# Side-chain swaps in a minibinder against a CopG family regulator

The target is a bacterial CopG family transcriptional regulator.

Target sequence: MTTSVNTTKVYDEIIEFIAAGTTPQSVIDFKLSDAAKDRLEDLVYRAKTEGLTGSDQRELDHFLTLEHIMLLAKVKARQYISAE

Starting binder sequence: MNFKKNKPVYWLDIILLRHAAKAQISMYRNGQISFEQMLEEIKYAFLDFLRSYYGEEEVKEYIKFFEEEAKKFSKPEEAWNLIEKLIEEIKNQ

Computed backbone of the complex, before any changes:
Amino acid sequence: MTTSVNTTKVYDEIIEFIAAGTTPQSVIDFKLSDAAKDRLEDLVYRAKTEGLTGSDQRELDHFLTLEHIMLLAKVKARQYISAE
Amino acid sequence: MNFKKNKPVYWLDIILLRHAAKAQISMYRNGQISFEQMLEEIKYAFLDFLRSYYGEEEVKEYIKFFEEEAKKFSKPEEAWNLIEKLIEEIKNQ
């Protein structure tokens, strides 16, 4: 199995984080890795300078949706911790 | 603030901070969170940004300043304007 197909998406870390199970504190502490930020930088830069292709545009759109969900989840996680 | 950054401001960090602040304002306007929660979440986004550029003492001072100014706010535009002012100040250090 040596074929390299780039199927890694900038939002994969968010999906893996959710799938692995969370605690309120882990949600609060969640941050994208530097590698994910580097990929996001490339997408955002190309979107601003030359436009994105269909799959890259969908990747960016999906990331923004998941990031928004994570922002909401952080709000709720902080409320759970403060209710203790 | 008379502080010195660890490194030049990375443009993506500015975009992500603005995105987070806009998301919190939108959630407030949609009735999903209170005004006070909106301010707290914007503060946390700003804190994450600051930690990329300053040591803990400078971060604490910036956050203290944000908290003191935010006590005066009654509209989301005021929080937005403060974040924009602080971004511009930090860029020019």

All structures and binding outcomes here are computed predictions, and none comes from an experiment.

Step 1. The binder swap Glu41Gln is predicted to weaken binding. In the starting design, Glu41 on helix 2 rests against target Val75 and Arg78 and forms a salt bridge with the arginine. Glutamine removes the charge, which may explain the loss, but the variant cannot be placed reliably enough to read its contacts. The starting design remains the incumbent, the best design so far.

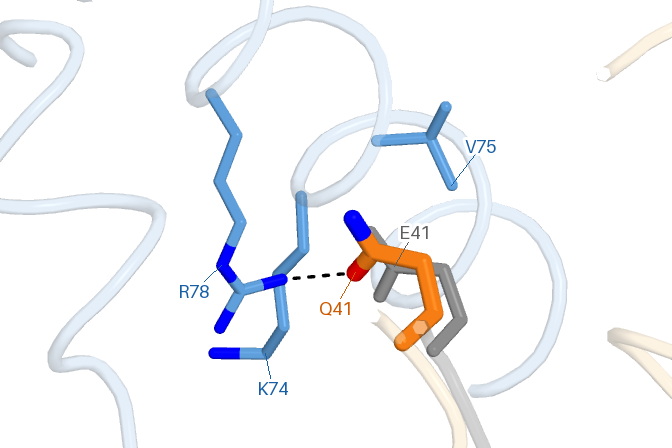
Binder swap Glu41Gln near target Lys74, Val75 and Arg78, with the old side chain gray, the new one orange and target residues blue. In every panel, a dashed line is a polar contact in that particular model; the description keeps to bonds found in a majority of the models.

Step 2. With Glu41Tyr, computed binding goes up. Tyrosine also gives up the salt bridge, but lies against target Leu72 and Val75, so a large ring on this hydrophobic patch seems to more than repay the lost charge. The binder shifts, bringing its Gln24 into a hydrogen bond with target His68 and its Ala45 onto target Leu71. This variant becomes the incumbent.

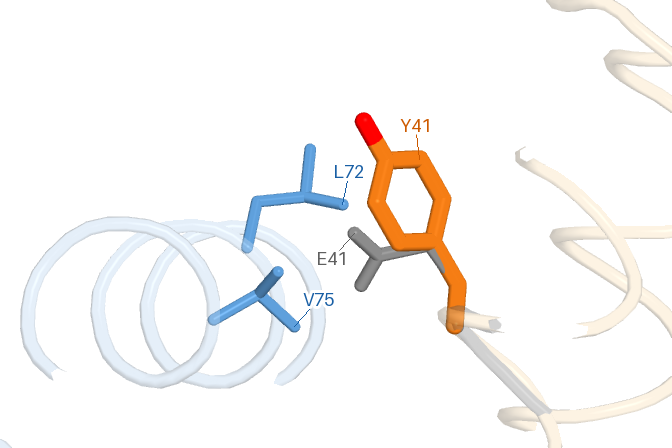
Glu41Tyr beside target Leu72 and Val75, with the old binder overlaid on the new pose.

Step 3. Trp11Leu, on binder helix 1, lowers computed binding. Tryptophan covers target Glu41 and Val44 and hydrogen-bonds to the glutamate, whereas leucine only grazes that glutamate. The position probably benefits from both the breadth of the indole ring and its hydrogen-bond donor. Trp11 stays.

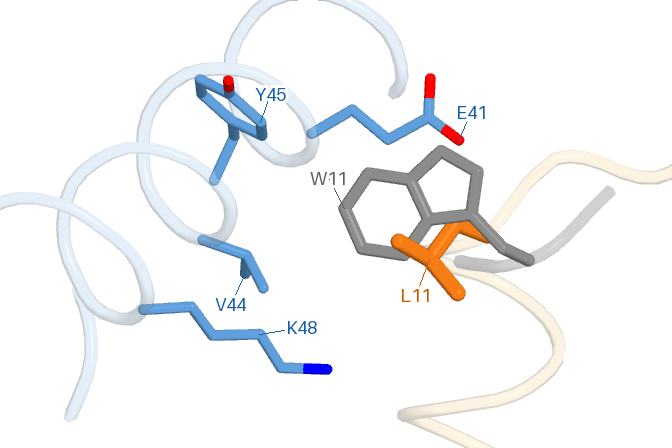
Trp11Leu with target Glu41, Val44, Tyr45 and Lys48.

Step 4. Next door, Leu12Ile is predicted to strengthen binding. Isoleucine keeps leucine's contacts with target Leu40, Glu41 and Val44, reaches target Lys37 as well, and gains a backbone hydrogen bond with target Glu41. Binder Leu16 also meets target Phe63. The two isomers are equal in size, so the gain likely reflects shape, with branching nearer the backbone fitting this surface better. Ile12 is carried forward.

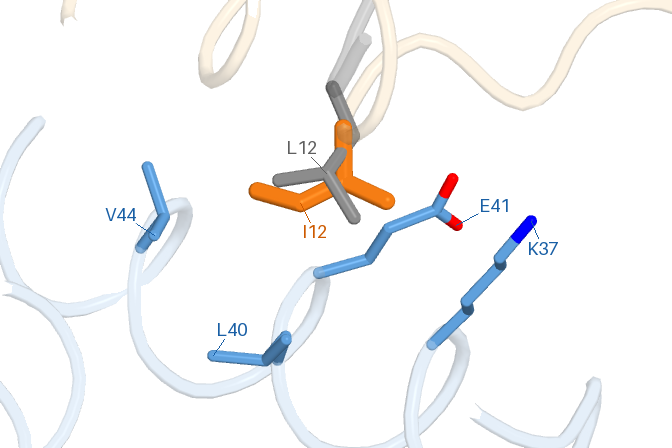
Leu12Ile among target Lys37, Leu40, Glu41 and Val44.

Step 5. Tyr44Met, on binder helix 2, leaves computed binding about the same. Tyrosine leans on target Val75 and Arg78, and flexible methionine extends to target Leu71 and Lys74 too. Meanwhile, binder Arg51 loses a backbone hydrogen bond with target Lys31, which may offset the wider packing. The incumbent keeps Tyr44.

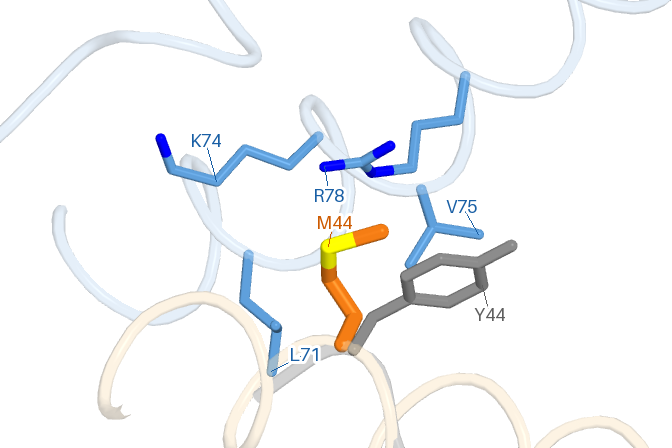
Tyr44Met alongside target Leu71, Lys74, Val75 and Arg78.

Step 6. Computed binding drops sharply with Tyr10Asn/Ile12Trp. In the binder loop before helix 1, Tyr10 spans target Asp34, Lys37 and Glu41, while asparagine reaches only the lysine. Binder Trp12 keeps target Leu40 and Val44 and adds Phe63, but loses target Lys37 and Glu41, including the backbone hydrogen bond. Either the smaller loop residue or the bulkier helix residue could be responsible, and neither is kept.

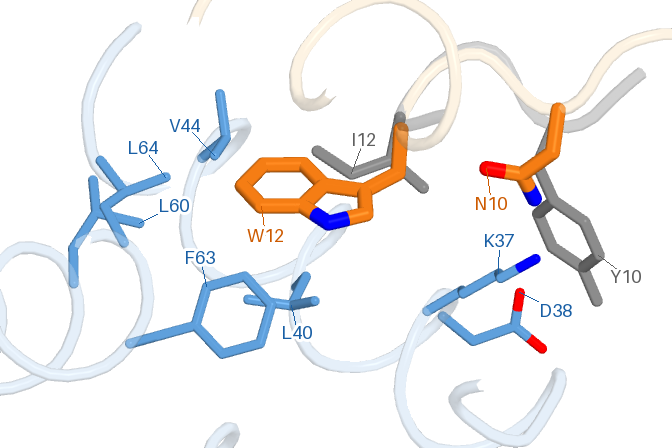
Tyr10Asn/Ile12Trp with target residues including Lys37, Leu40, Val44 and Phe63.

Step 7. Gln24Ala, on binder helix 1, is predicted to weaken binding. Glutamine hydrogen-bonds to target His68, while the short, nonpolar alanine makes no lasting contact. Binder Tyr41 picks up target Leu71, but that apparently fails to replace the polar link. The incumbent is unchanged.

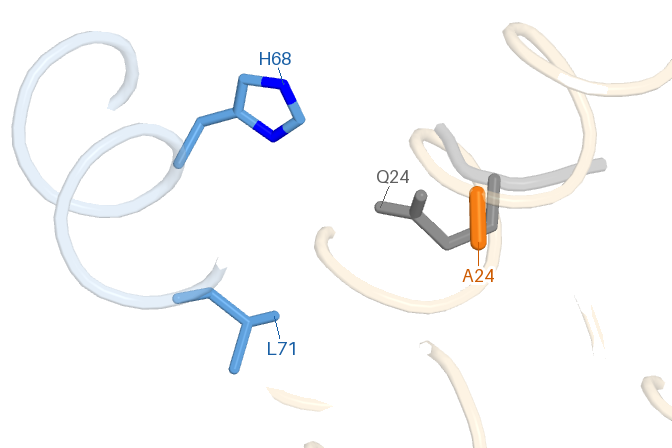
Gln24Ala near target His68 and Leu71.

Step 8. With Lys7Arg/Tyr44Gln, computed binding goes down. Binder loop residue Lys7 sits near the like-charged target Lys37, whereas arginine has no settled partner. Binder Gln44 loses tyrosine's packing against target Val75 and Arg78, and the binder shifts, its Tyr10 and Ile12 leaving target Lys37. Since methionine is tolerated at position 44, lost hydrophobic packing is a plausible cause, though neither swap is tested alone. Both are dropped.

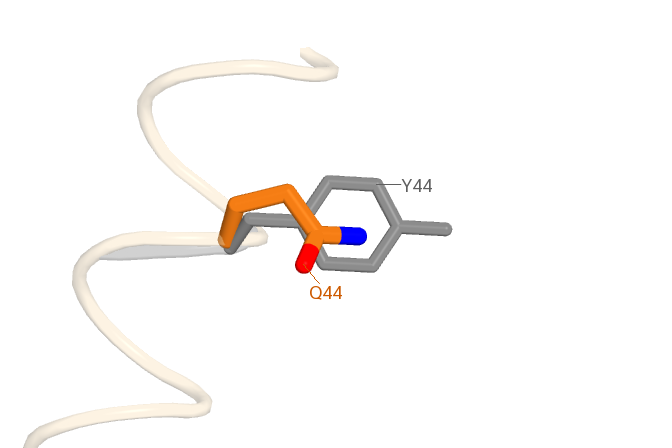
Tyr44Gln, with the old binder superimposed on the new pose and no target residue near enough to draw.

Step 9. Ile15Trp, on binder helix 1, raises computed binding. Isoleucine only brushes target Lys48, but tryptophan reaches the hydrophobic target residues Val44 and Leu64. Burying this surface appears to outweigh the loss of binder Ile12's backbone hydrogen bond and of binder Asp13's packing against target Lys37. Trp15 joins the incumbent.

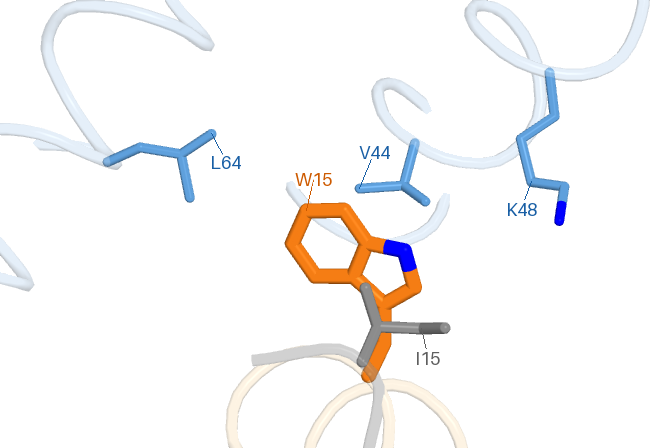
Ile15Trp with target Val44, Lys48 and Leu64.

Step 10. The pair Gln24Tyr/Ala45Tyr is predicted to weaken binding. Binder Tyr24 trades the hydrogen bond to target His68 for one to the backbone of target Leu71, and lies against that leucine and target Val75. On helix 2, binder Tyr45 touches target Leu71 as alanine does. Binder Tyr41 loses target Leu72, and binder Tyr44 loses target Val75, suggesting that the added rings displace useful contacts. The incumbent stands.

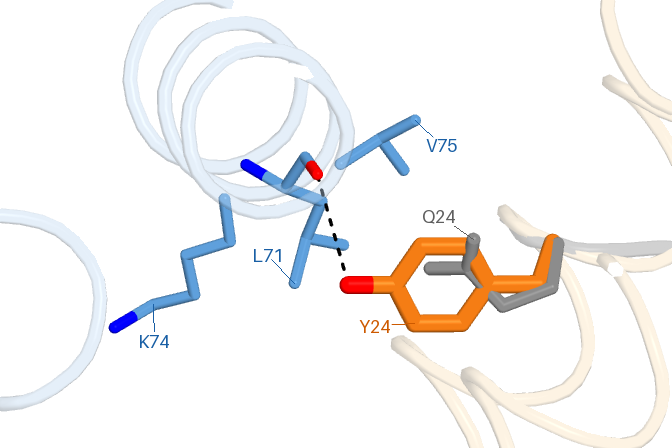
Gln24Tyr by target Leu71, Lys74 and Val75, with the old binder overlaid on the new pose.

Step 11. Gln24Gly sends computed binding down. Glycine has no side chain to reach target His68, and may also make binder helix 1 less stable. Binder Tyr41 now hydrogen-bonds to that histidine but leaves target Val75. Alanine, tyrosine and glycine all forfeit the bond from position 24, which suggests that it matters. Gln24 is retained.

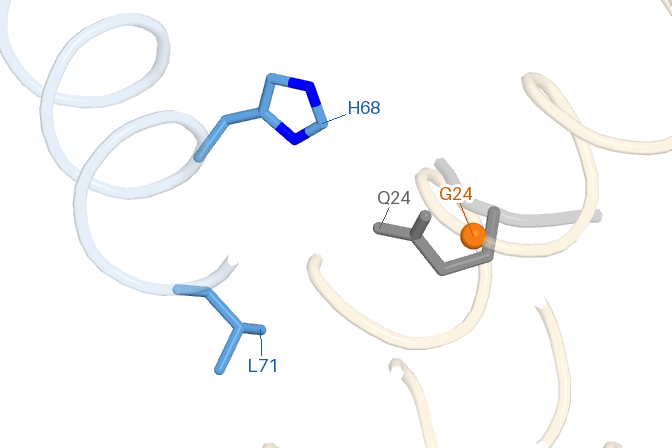
Gln24Gly near target His68 and Leu71.

Step 12. Computed binding goes up with Tyr10Arg/Ala23Arg. In the incumbent, Tyr10 touches only target Lys37; arginine keeps that contact and adds salt bridges to target Asp34, Asp38 and Glu41. On helix 1, binder Ala23 has no stable partner, whereas Arg23 lies along target His68 and hydrogen-bonds to the backbone of target Leu64. Charge matching and longer reach could both help, and their shares cannot be separated. Both swaps are carried forward.

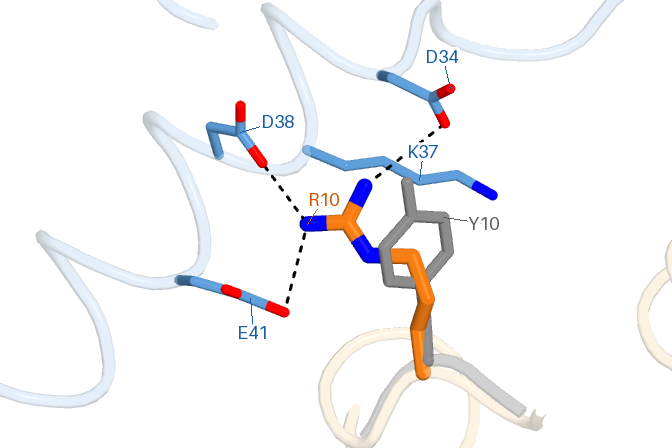
Tyr10Arg among target Asp34, Lys37, Asp38 and Glu41.

Step 13. Glu40Gln, on binder helix 2, makes little difference to computed binding. Glutamate only skims target Val75 and Gln79, and glutamine holds no persistent contact. The charge probably contributes little at this edge of the interface, so the incumbent stays as it is.

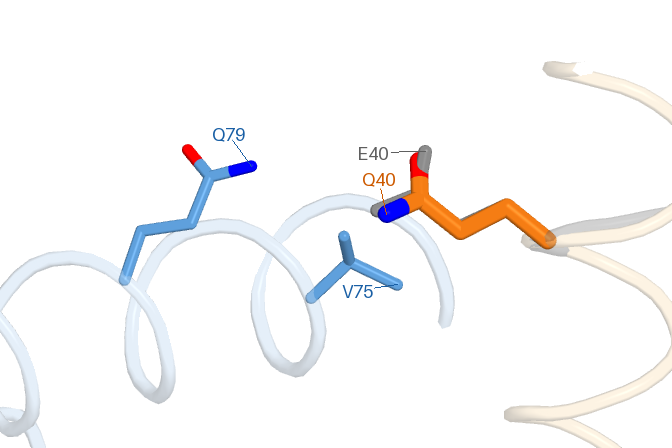
Glu40Gln near target Val75 and Gln79.

Step 14. Computed binding is essentially level after His19Tyr/Glu40Val. On binder helix 1, tyrosine rests on target Leu64 as histidine does, while binder Val40 gives up only faint contact with target Val75 and Gln79. One ring seems able to stand in for the other. Neither swap is adopted.

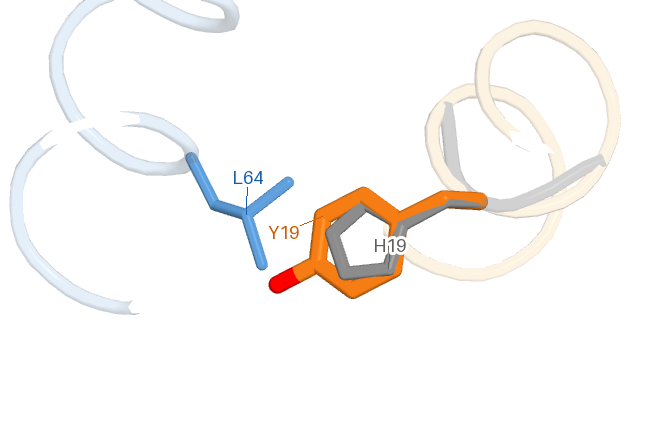
His19Tyr beside target Leu64.

Step 15. Ile12Asp/Leu16Phe is predicted to weaken binding greatly. Binder Asp12 abandons target Lys37, Leu40 and Val44 and puts a negative charge beside target Glu41. A helical turn away, binder Phe16 keeps leucine's contacts with target Leu40 and Phe63 and adds Val44 and Leu64. Binder Arg10 loses its salt bridge to target Asp34. Repulsion and lost packing at position 12 are the likelier cause, although phenylalanine may contribute. The incumbent holds.

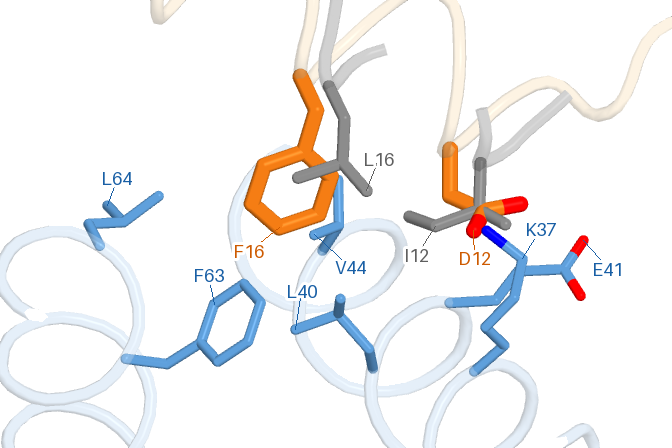
Ile12Asp/Leu16Phe with target Lys37, Leu40, Glu41, Val44, Phe63 and Leu64.

Step 16. With Met27Gln, on binder helix 1, computed binding hardly moves. Methionine presses against target His68, and glutamine hydrogen-bonds to it instead. Histidine can take part in either kind of interaction, and the exchange looks roughly even. Met27 stays.

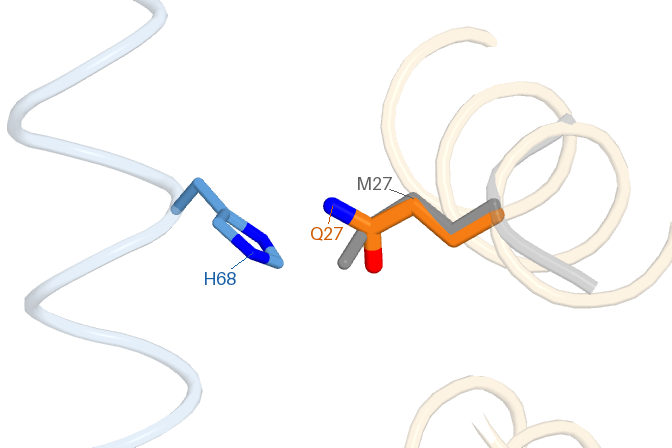
Met27Gln beside target His68.

The best design overall is the incumbent from step 12. It carries Tyr10Arg/Leu12Ile/Ile15Trp/Ala23Arg/Glu41Tyr and is predicted to bind far better than the starting design.

Final binder sequence: MNFKKNKPVRWIDIWLLRHAAKRQISMYRNGQISFEQMLEYIKYAFLDFLRSYYGEEEVKEYIKFFEEEAKKFSKPEEAWNLIEKLIEEIKNQ

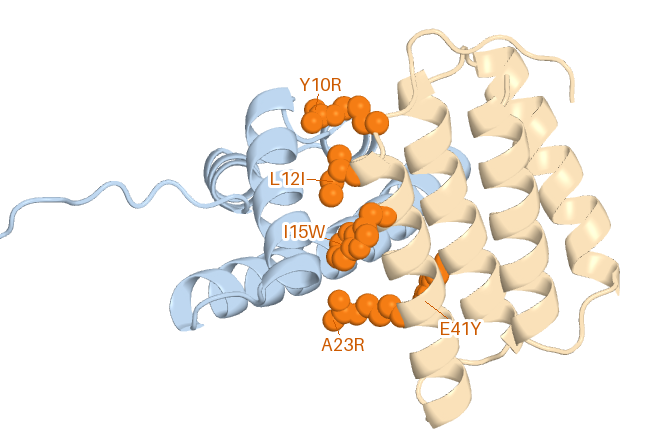
The whole final complex, with the target pale blue, the binder pale orange and side chains that differ from the start shown as orange spheres.

Against this target, the predictions favor hydrophobic packing supported by well-placed polar groups. On binder helix 1, that means broad rings at 11 and 15 and isoleucine at 12, which together with Leu16 cover target Leu40, Val44, Phe63 and Leu64. On binder helix 2, they favor tyrosine at 41 against target Leu72 and Val75, and a sizable, largely nonpolar residue such as tyrosine or methionine at 44.

The favored polar residues are glutamine at binder position 24, facing target His68, and arginines at 10 and 23, which are supported only as a pair. The first arginine meets the acidic cluster of target Asp34, Asp38 and Glu41, and the second reaches the target backbone at Leu64. Binder positions 19, 27 and 40 tolerate the swaps tried.

The predictions disfavor shrinking binder residues 11 or 24 and placing glutamine at 41. With less certainty, because the swaps come in pairs, they also argue against an acidic or very bulky residue at 12, glutamine at 44, and tyrosines at 24 and 45 together.